Client: What surface of the target does this binder cover?

Consultant: A mostly helical face of a bacterial Dabb family protein, with hydrophobic side chains among charged ones. The binder has 77 residues and meets it with two helices. Structures and binding outcomes alike are computer predictions, not measurements.

Client: Here is the target: MSTTEKKPVEHLVILRWKSTASESAKKDAEEAIASLPKQIPGIDAYVGGRQNSPEAPGRGWDFGFRMTFRDIESRDVYLTHPVHVDVKTRFIEPIMDAAVVFDFEH

And the starting binder: NQQQEEEKKLLRAIARILKKIMNALAPLITAVLKILHIMKKSNSEEKKELEEIKNELSEMWDAAARLYQRVKRRLQQ

Here is the predicted structure of the unmutated complex.
Amino acid sequence: MSTTEKKPVEHLVILRWKSTASESAKKDAEEAIASLPKQIPGIDAYVGGRQNSPEAPGRGWDFGFRMTFRDIESRDVYLTHPVHVDVKTRFIEPIMDAAVVFDFEH
Amino acid sequence: NQQQEEEKKLLRAIARILKKIMNALAPLITAVLKILHIMKKSNSEEKKELEEIKNELSEMWDAAARLYQRVKRRLQQ
């Protein structure tokens, strides 16, 4: 196995909330997600925001975010990090209808 | 060779122990996070102390995870 080149990973997530989700629950989830970079080492960058594209067809996605990890190892650690799991189970999963996850190295 | 196989056996044991440490820390962190959620409107010294405890437990989990990944990388060599 080649050993040394570390390629950043972009972790892209697009979420659709349940139609029953309250605005306060959506805001709480968005804030909890945005708080992850200061709590979990290895997240080099974060941006997130609500859907605002005039090109979005039909009923679609509500909120999206991108996290940049310095390498695959950092991304893998994040996936099982207890703080991330807490945000996912307590804030996201109760109000989530669907998610798309797309990760790539560069 | 025999030395390399013995090193790998020890590294696998170290990795198992590191994973056990992470698995023990995870429910502790989760428990403190649940308490902090109950206290979310509080500004008490108790809340501040619990936030510090959560941060220290999380740092321990983070350190164990970094060591686990270093050991796993060595096993792949």

Each round makes substitutions in the best binder so far, the parent. The first is W61->R/Q69->A/R70->N. W61 lies against target V77, T80, H81 and P82, Q69 meets target E73 and V77, and R70 has no steady partner. Is binding left intact?

Consultant: No, it is predicted to suffer, so the parent stays. No reliable pose emerges. Losing tryptophan's broad ring is a plausible cause, though it is not isolated.

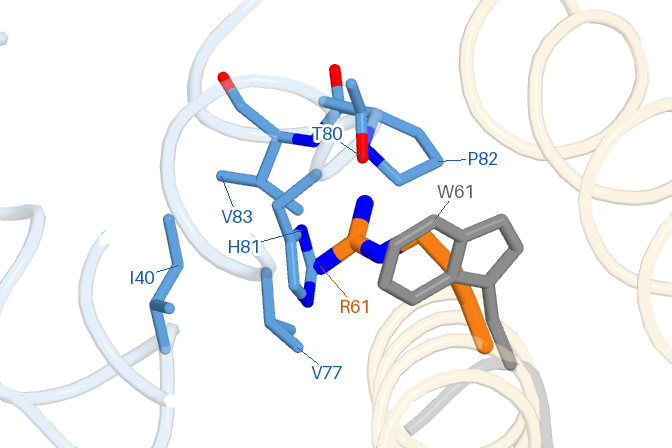
W61->R overlaid on the parent's pose near target T80, H81 and P82, with the old side chain gray, the new orange and target residues blue. Only one of the repeated predictions is pictured each time, with dashes for its possible hydrogen bonds; the text goes by what most predictions agree on, which may be fewer bonds.

Client: Next is D62->T/V71->I/R73->Y. D62 touches target P41 and hydrogen-bonds to H81, V71 has no partner, and R73 pairs with target E73 near K6. Might this bind more poorly?

Consultant: No, it should bind better, and it becomes the parent. T62 keeps aspartate's contacts and adds target V77, while binder S58 gains hydrogen bonds to target H81 and the Q39 backbone. I71 and Y73 make no steady contact. Uncharged threonine may suit those nonpolar neighbors better.

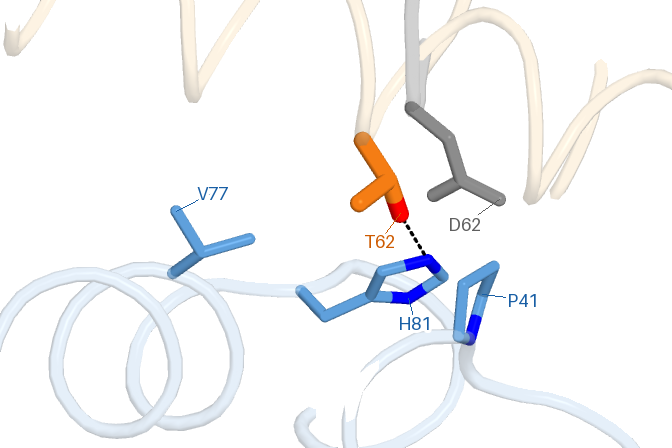
D62->T beside target P41, V77 and H81.

Client: Should I order K54->S/S58->V/A65->Y? K54 hydrogen-bonds to target Q39, S58 makes those new bonds, and A65 rests on target V77.

Consultant: Predicted binding drops sharply, so keep the parent. The binder finds no convincing placement. Valine lacks serine's hydroxyl, and tyrosine may be too large where alanine fits.

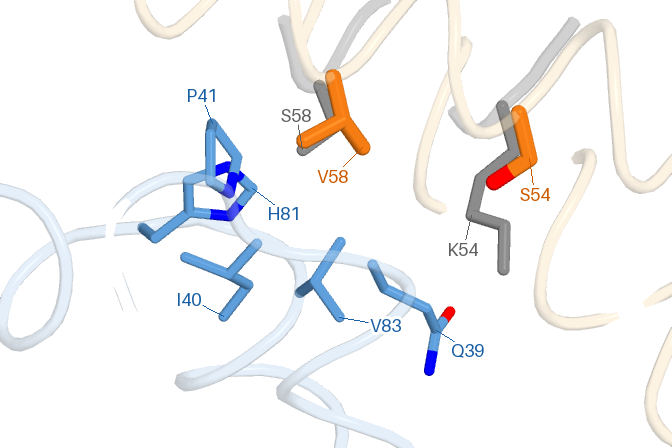
S58->V and K54->S near target Q39 and H81.

Client: Which way does binding move with A26->Q/R66->K/Q69->Y? A26 grazes target P82, while R66 and Q69 touch target E73.

Consultant: Downward, in the prediction, and the parent stays. Q26 packs against target P82, Y69 reaches target D76, V77 and T80, and K66 only brushes the surface. Binder S58 loses its bond to the target Q39 backbone, so the added bulk may shift the helix.

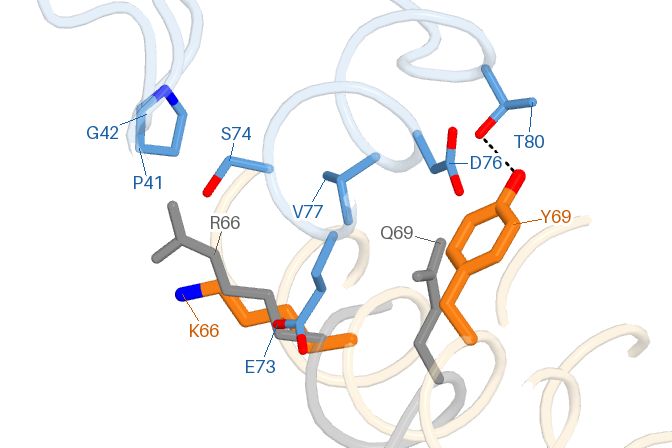
Q69->Y and R66->K near target E73, D76, V77 and T80.

Client: Does N55->Q/W61->N preserve binding? N55 skims target K38 and Q39, and W61 covers target T80, H81 and P82.

Consultant: No, predicted binding is badly impaired, with no dependable pose, and the parent stays. Since N55 contributes so little contact, removing the tryptophan is the likelier cause.

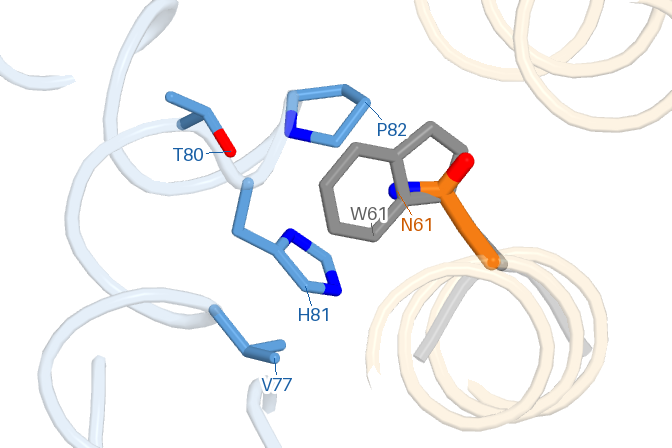
W61->N overlaid on the parent's pose near target T80, H81 and P82.

Client: Would you expect poorer binding from L33->F/H37->W/E56->K? L33 touches target V83 and D86, H37 hydrogen-bonds to target R90, and E56 has no partner.

Consultant: No, far better binding is expected, making this the parent. F33 adds target Q39 and V87, and W37 lies against target E31, A32 and F91. K56 makes no steady contact. The larger rings probably bury more hydrophobic surface, though their shares cannot be separated.

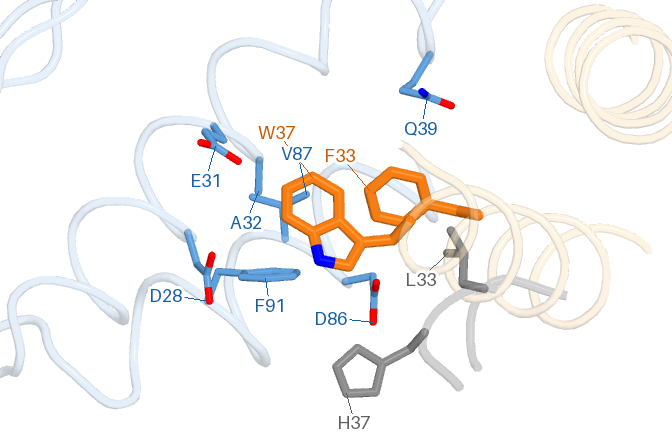
L33->F and H37->W among target E31, A32, Q39, V87 and F91.

Client: I am considering T30->V/A65->E/R66->N. T30 touches target D86, A65 meets target V77, and R66 has a salt bridge to target E73 and a hydrogen bond to S74. Better or worse?

Consultant: Much worse by prediction, so the parent stays. V30 adds target P82 and E65 hydrogen-bonds to target T80, but N66 loses both of arginine's polar links. That loss, or placing a carboxylate against target V77, could explain it.

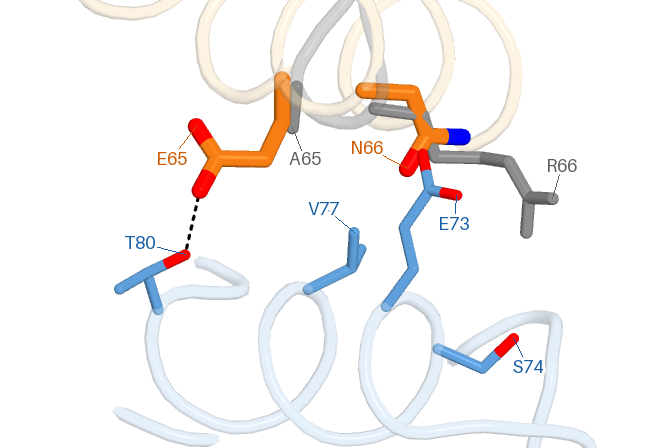
R66->N and A65->E near target E73, S74, V77 and T80.

Client: Where does F33->L/K34->D/W37->H take binding? F33 and W37 hold their new contacts, and K34 lies against the like-charged target R90.

Consultant: Steeply downward in the model, and the parent stays. L33 loses target Q39 and V87, and H37 returns to target R90. D34 forms a salt bridge with that arginine but sits near target D86, another acid. The bridge apparently cannot replace the large rings.

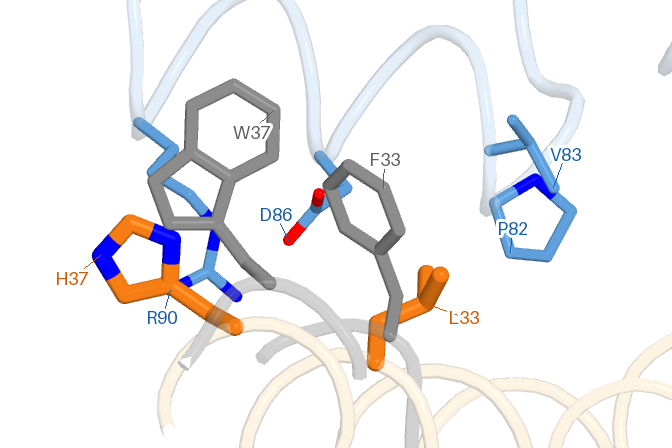
F33->L and W37->H near target V83, D86 and R90, with the parent overlaid on the new pose.

Client: Does binding survive F33->H/W37->L/W61->L? These rings sit at target V87, F91 and P82, respectively.

Consultant: No, it is predicted to fall greatly, so the parent stays. No trustworthy pose remains. Smaller or more polar side chains probably cover these patches poorly, but no single substitution can be blamed.

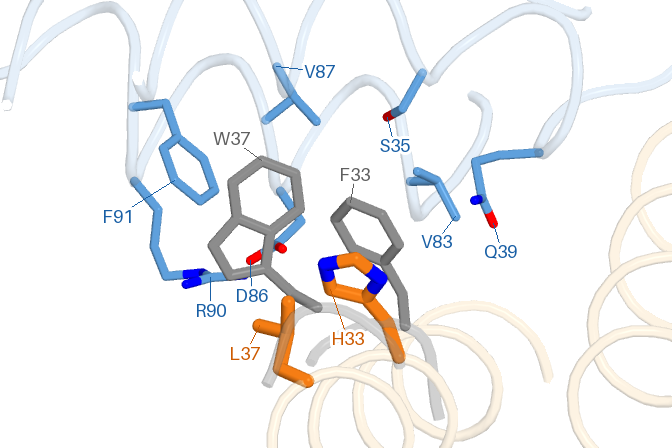
F33->H and W37->L overlaid on the parent's pose near target V83, V87 and F91.

Client: Might K40->R/K54->Y bind less well? K40, in the binder's loop, pairs with target E31, and K54 hydrogen-bonds to target Q39 and the K38 backbone.

Consultant: No, better binding is expected, and this becomes the parent. R40 bridges target D28 and E31. Y54 packs against target Q39 and V83 and bonds to the Q39 backbone, while binder E51 gains a salt bridge to target K38. Arginine's broad charged tip and tyrosine's ring and hydroxyl could each help.

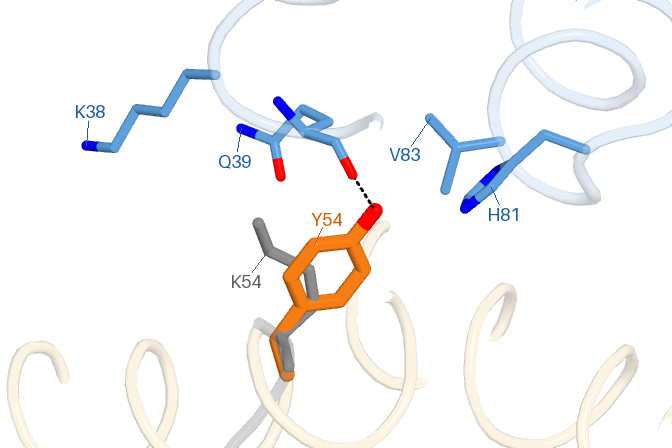
K54->Y near target K38, Q39 and V83.

Client: Is I17->T/E52->K worth ordering? Neither residue steadily touches the target.

Consultant: Predicted binding is about the same, so the parent stays. The replacements also lack contacts, which probably explains it.

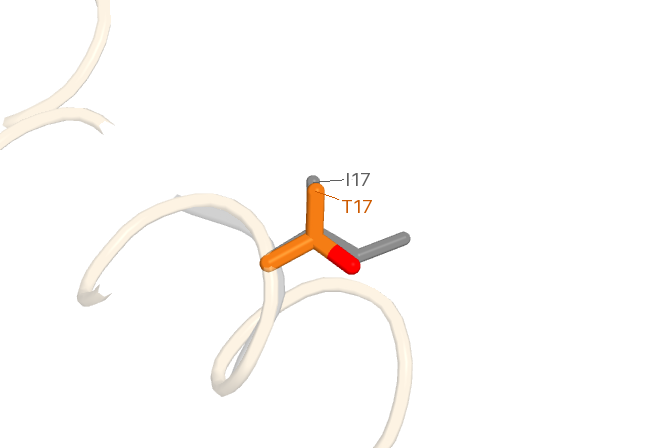
I17->T, with no target residue close enough to draw.

Client: Which way with T30->V/I35->K/Q69->V? T30 touches target D86, I35 has no partner, and Q69 touches target D76.

Consultant: The prediction stays flat, and the parent remains. V30 adds target P82, K35 makes no contact, and V69 grazes target V77. These positions seem tolerant.

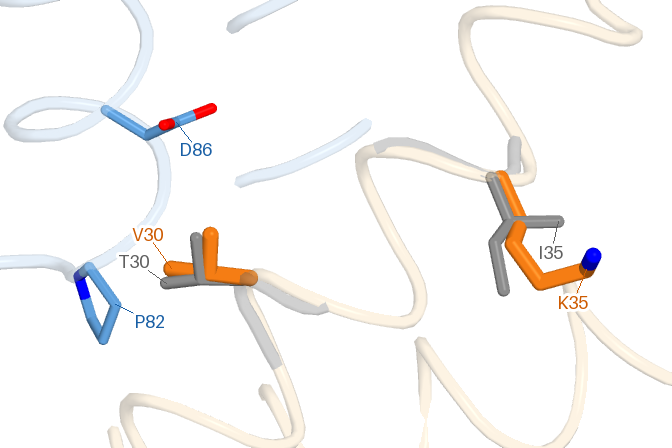
T30->V and I35->K, with target P82 and D86.

Client: Does T30->V/Q69->V alone, at the same contacts with target D86 and D76, leave binding intact?

Consultant: Yes, essentially untouched in the prediction, and the parent stays. V30 again reaches target P82, and V69 makes only glancing contact. This suggests that T30->V was not behind the earlier drop alongside A65->E/R66->N.

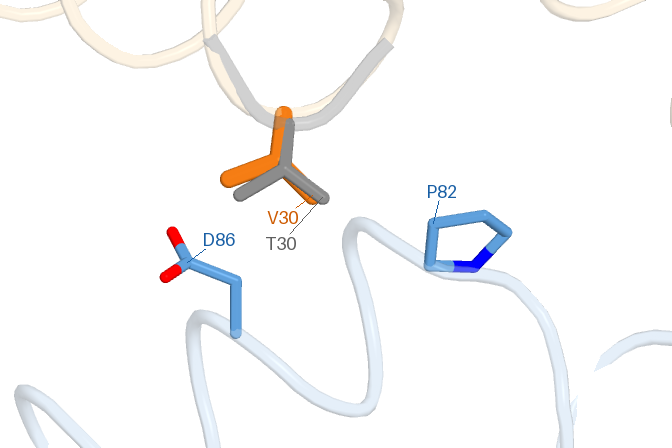
T30->V beside target P82 and D86.

Client: Could E59->I/Y73->S weaken binding? E59 brushes target P41, and Y73 has no steady partner.

Consultant: No, binding should be similar, so the parent stays. I59 brushes the same proline and S73 remains free, suggesting that both are peripheral.

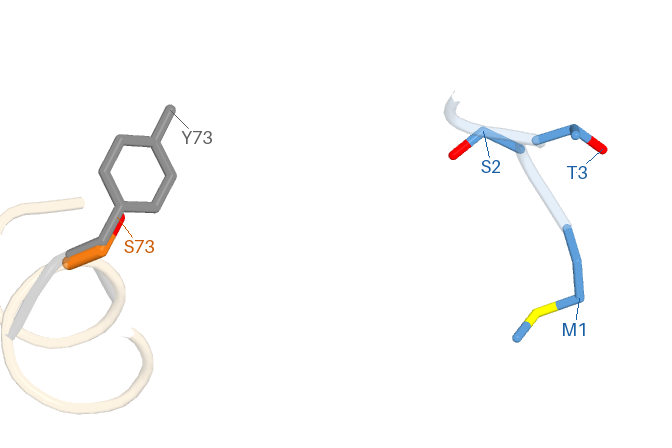
Y73->S near target M1, S2 and T3.

Client: Would I29->Y/R40->H be a better or worse order? I29 rests on target P82, and R40 bridges target D28 and E31.

Consultant: Far worse by prediction, so keep the parent. H40 loses both bridges. Y29 reaches target H81 and V83, but binder S58 loses its bonds to target H81 and Q39. Lost charge pairing and crowding are both plausible causes.

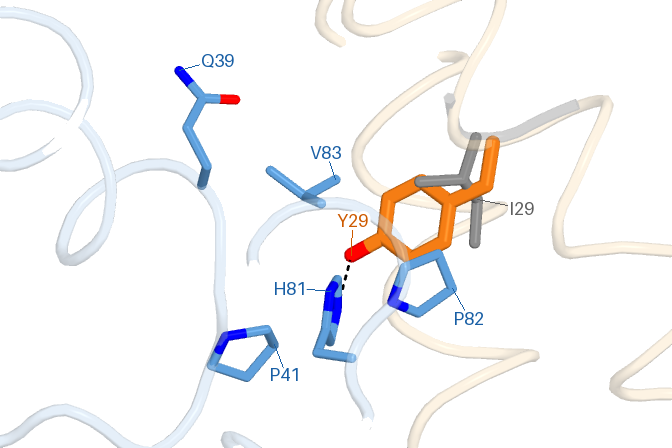
I29->Y near target H81, P82 and V83.

Client: Where does binding go with T30->F/R40->H/Q69->K? The old residues meet target D86, the D28 and E31 pair, and D76, respectively.

Consultant: Sharply downward in the prediction, and the parent stays. F30 adds target P82 and K69 adds target V77, while H40 again has no partner. The shared substitution points to largely uncharged histidine being a poor match for the target's acids.

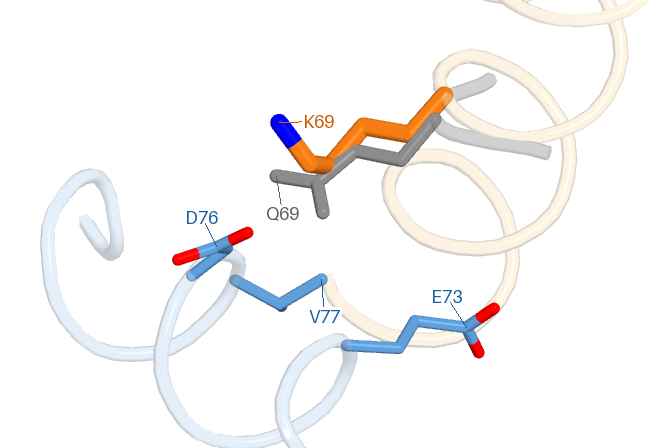
Q69->K near target E73, D76 and V77.

Client: Does F33->V/E59->D/R70->Q preserve binding? F33 covers target Q39, V83 and V87, E59 skims target P41, and R70 pairs with target E73.

Consultant: No, a large loss is predicted, so the parent stays. V33 lies against target T89 and R90 instead, and D59 and Q70 lose contact. Valine may be too small to hold phenylalanine's place, and the missing salt bridge may add to the cost.

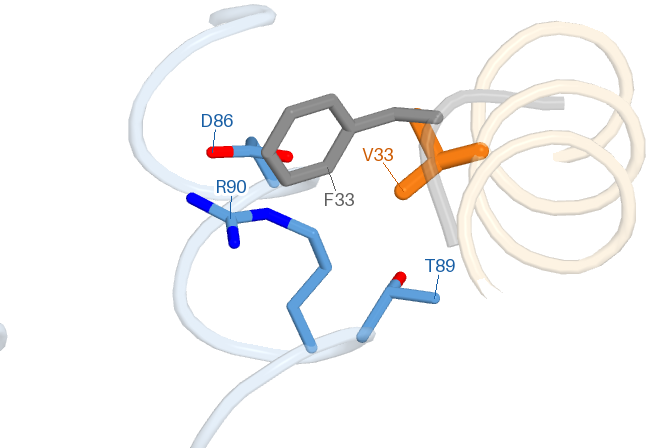
F33->V near target D86, T89 and R90, with the parent overlaid on the new pose.

Client: Might F33->L/K34->D/T62->A bind more poorly? F33 covers that same patch, K34 meets target R90, and T62 touches target P41.

Consultant: Yes, much poorer binding is expected, and the parent stays. L33 misses target V87, D34 again pairs with target R90 near D86, and A62 only grazes target P41 and V77. Binder W37 is retained, so it apparently cannot compensate.

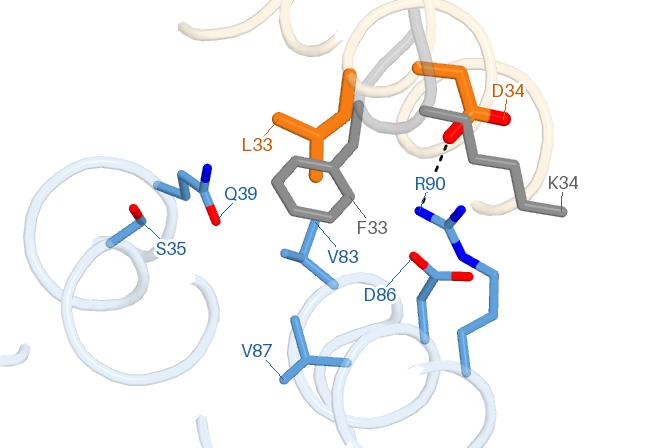
F33->L and K34->D near target V83, D86, V87 and R90.

Client: What about ordering E49->Q/Y73->R? Neither residue has a steady target partner.

Consultant: It is predicted to bind about equally, so the parent stays. Q49 remains free, and R73 regains its salt bridge to target E73. That bridge seems to add little, perhaps because it is exposed to water.

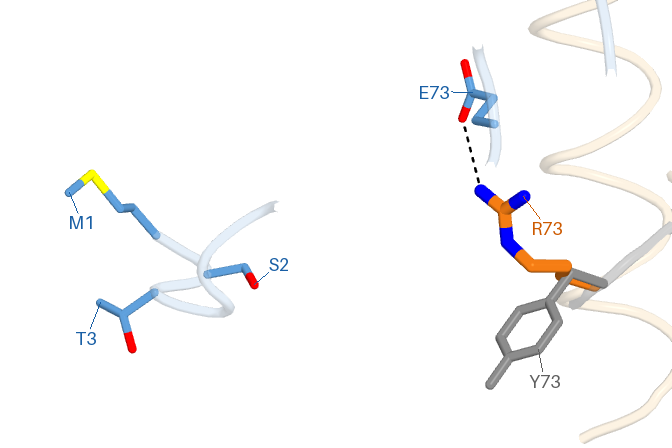
Y73->R near target E73, M1, S2 and T3.

Client: Which design comes out best overall?

Consultant: The one carrying L33->F/H37->W/K40->R/K54->Y/E56->K/D62->T/V71->I/R73->Y. It has a confidently modelled interface and is predicted to bind far better than the start.

Its sequence is: NQQQEEEKKLLRAIARILKKIMNALAPLITAVFKILWIMRKSNSEEKKELEEIYNKLSEMWTAAARLYQRIKYRLQQ

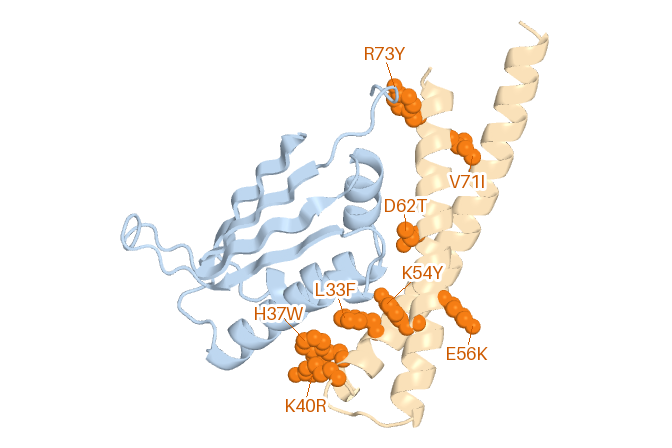
The final complex, with the target pale blue, the binder pale orange and side chains that differ from the start as orange spheres.

Client: So what does this target want from a binder?

Consultant: The predictions favor large aromatic side chains on the binder: F33 over target V83 and V87, W37 against target A32 and F91, and W61 on target T80, H81 and P82. Around them, they favor R40 facing target D28 and E31, Y54 at target Q39, and small residues along the second helix, namely S58 for hydrogen bonds, T62 at target P41 and A65 at target V77. Binder R66 and R70 suit the acidic target E73, while positions 30, 59, 69 and 73 tolerate some change.

The predictions disfavor shrinking those rings, putting histidine at binder position 40, and adding bulk or charge at position 65. Since the substitutions come in groups, these preferences are inferences, firmest where they recur.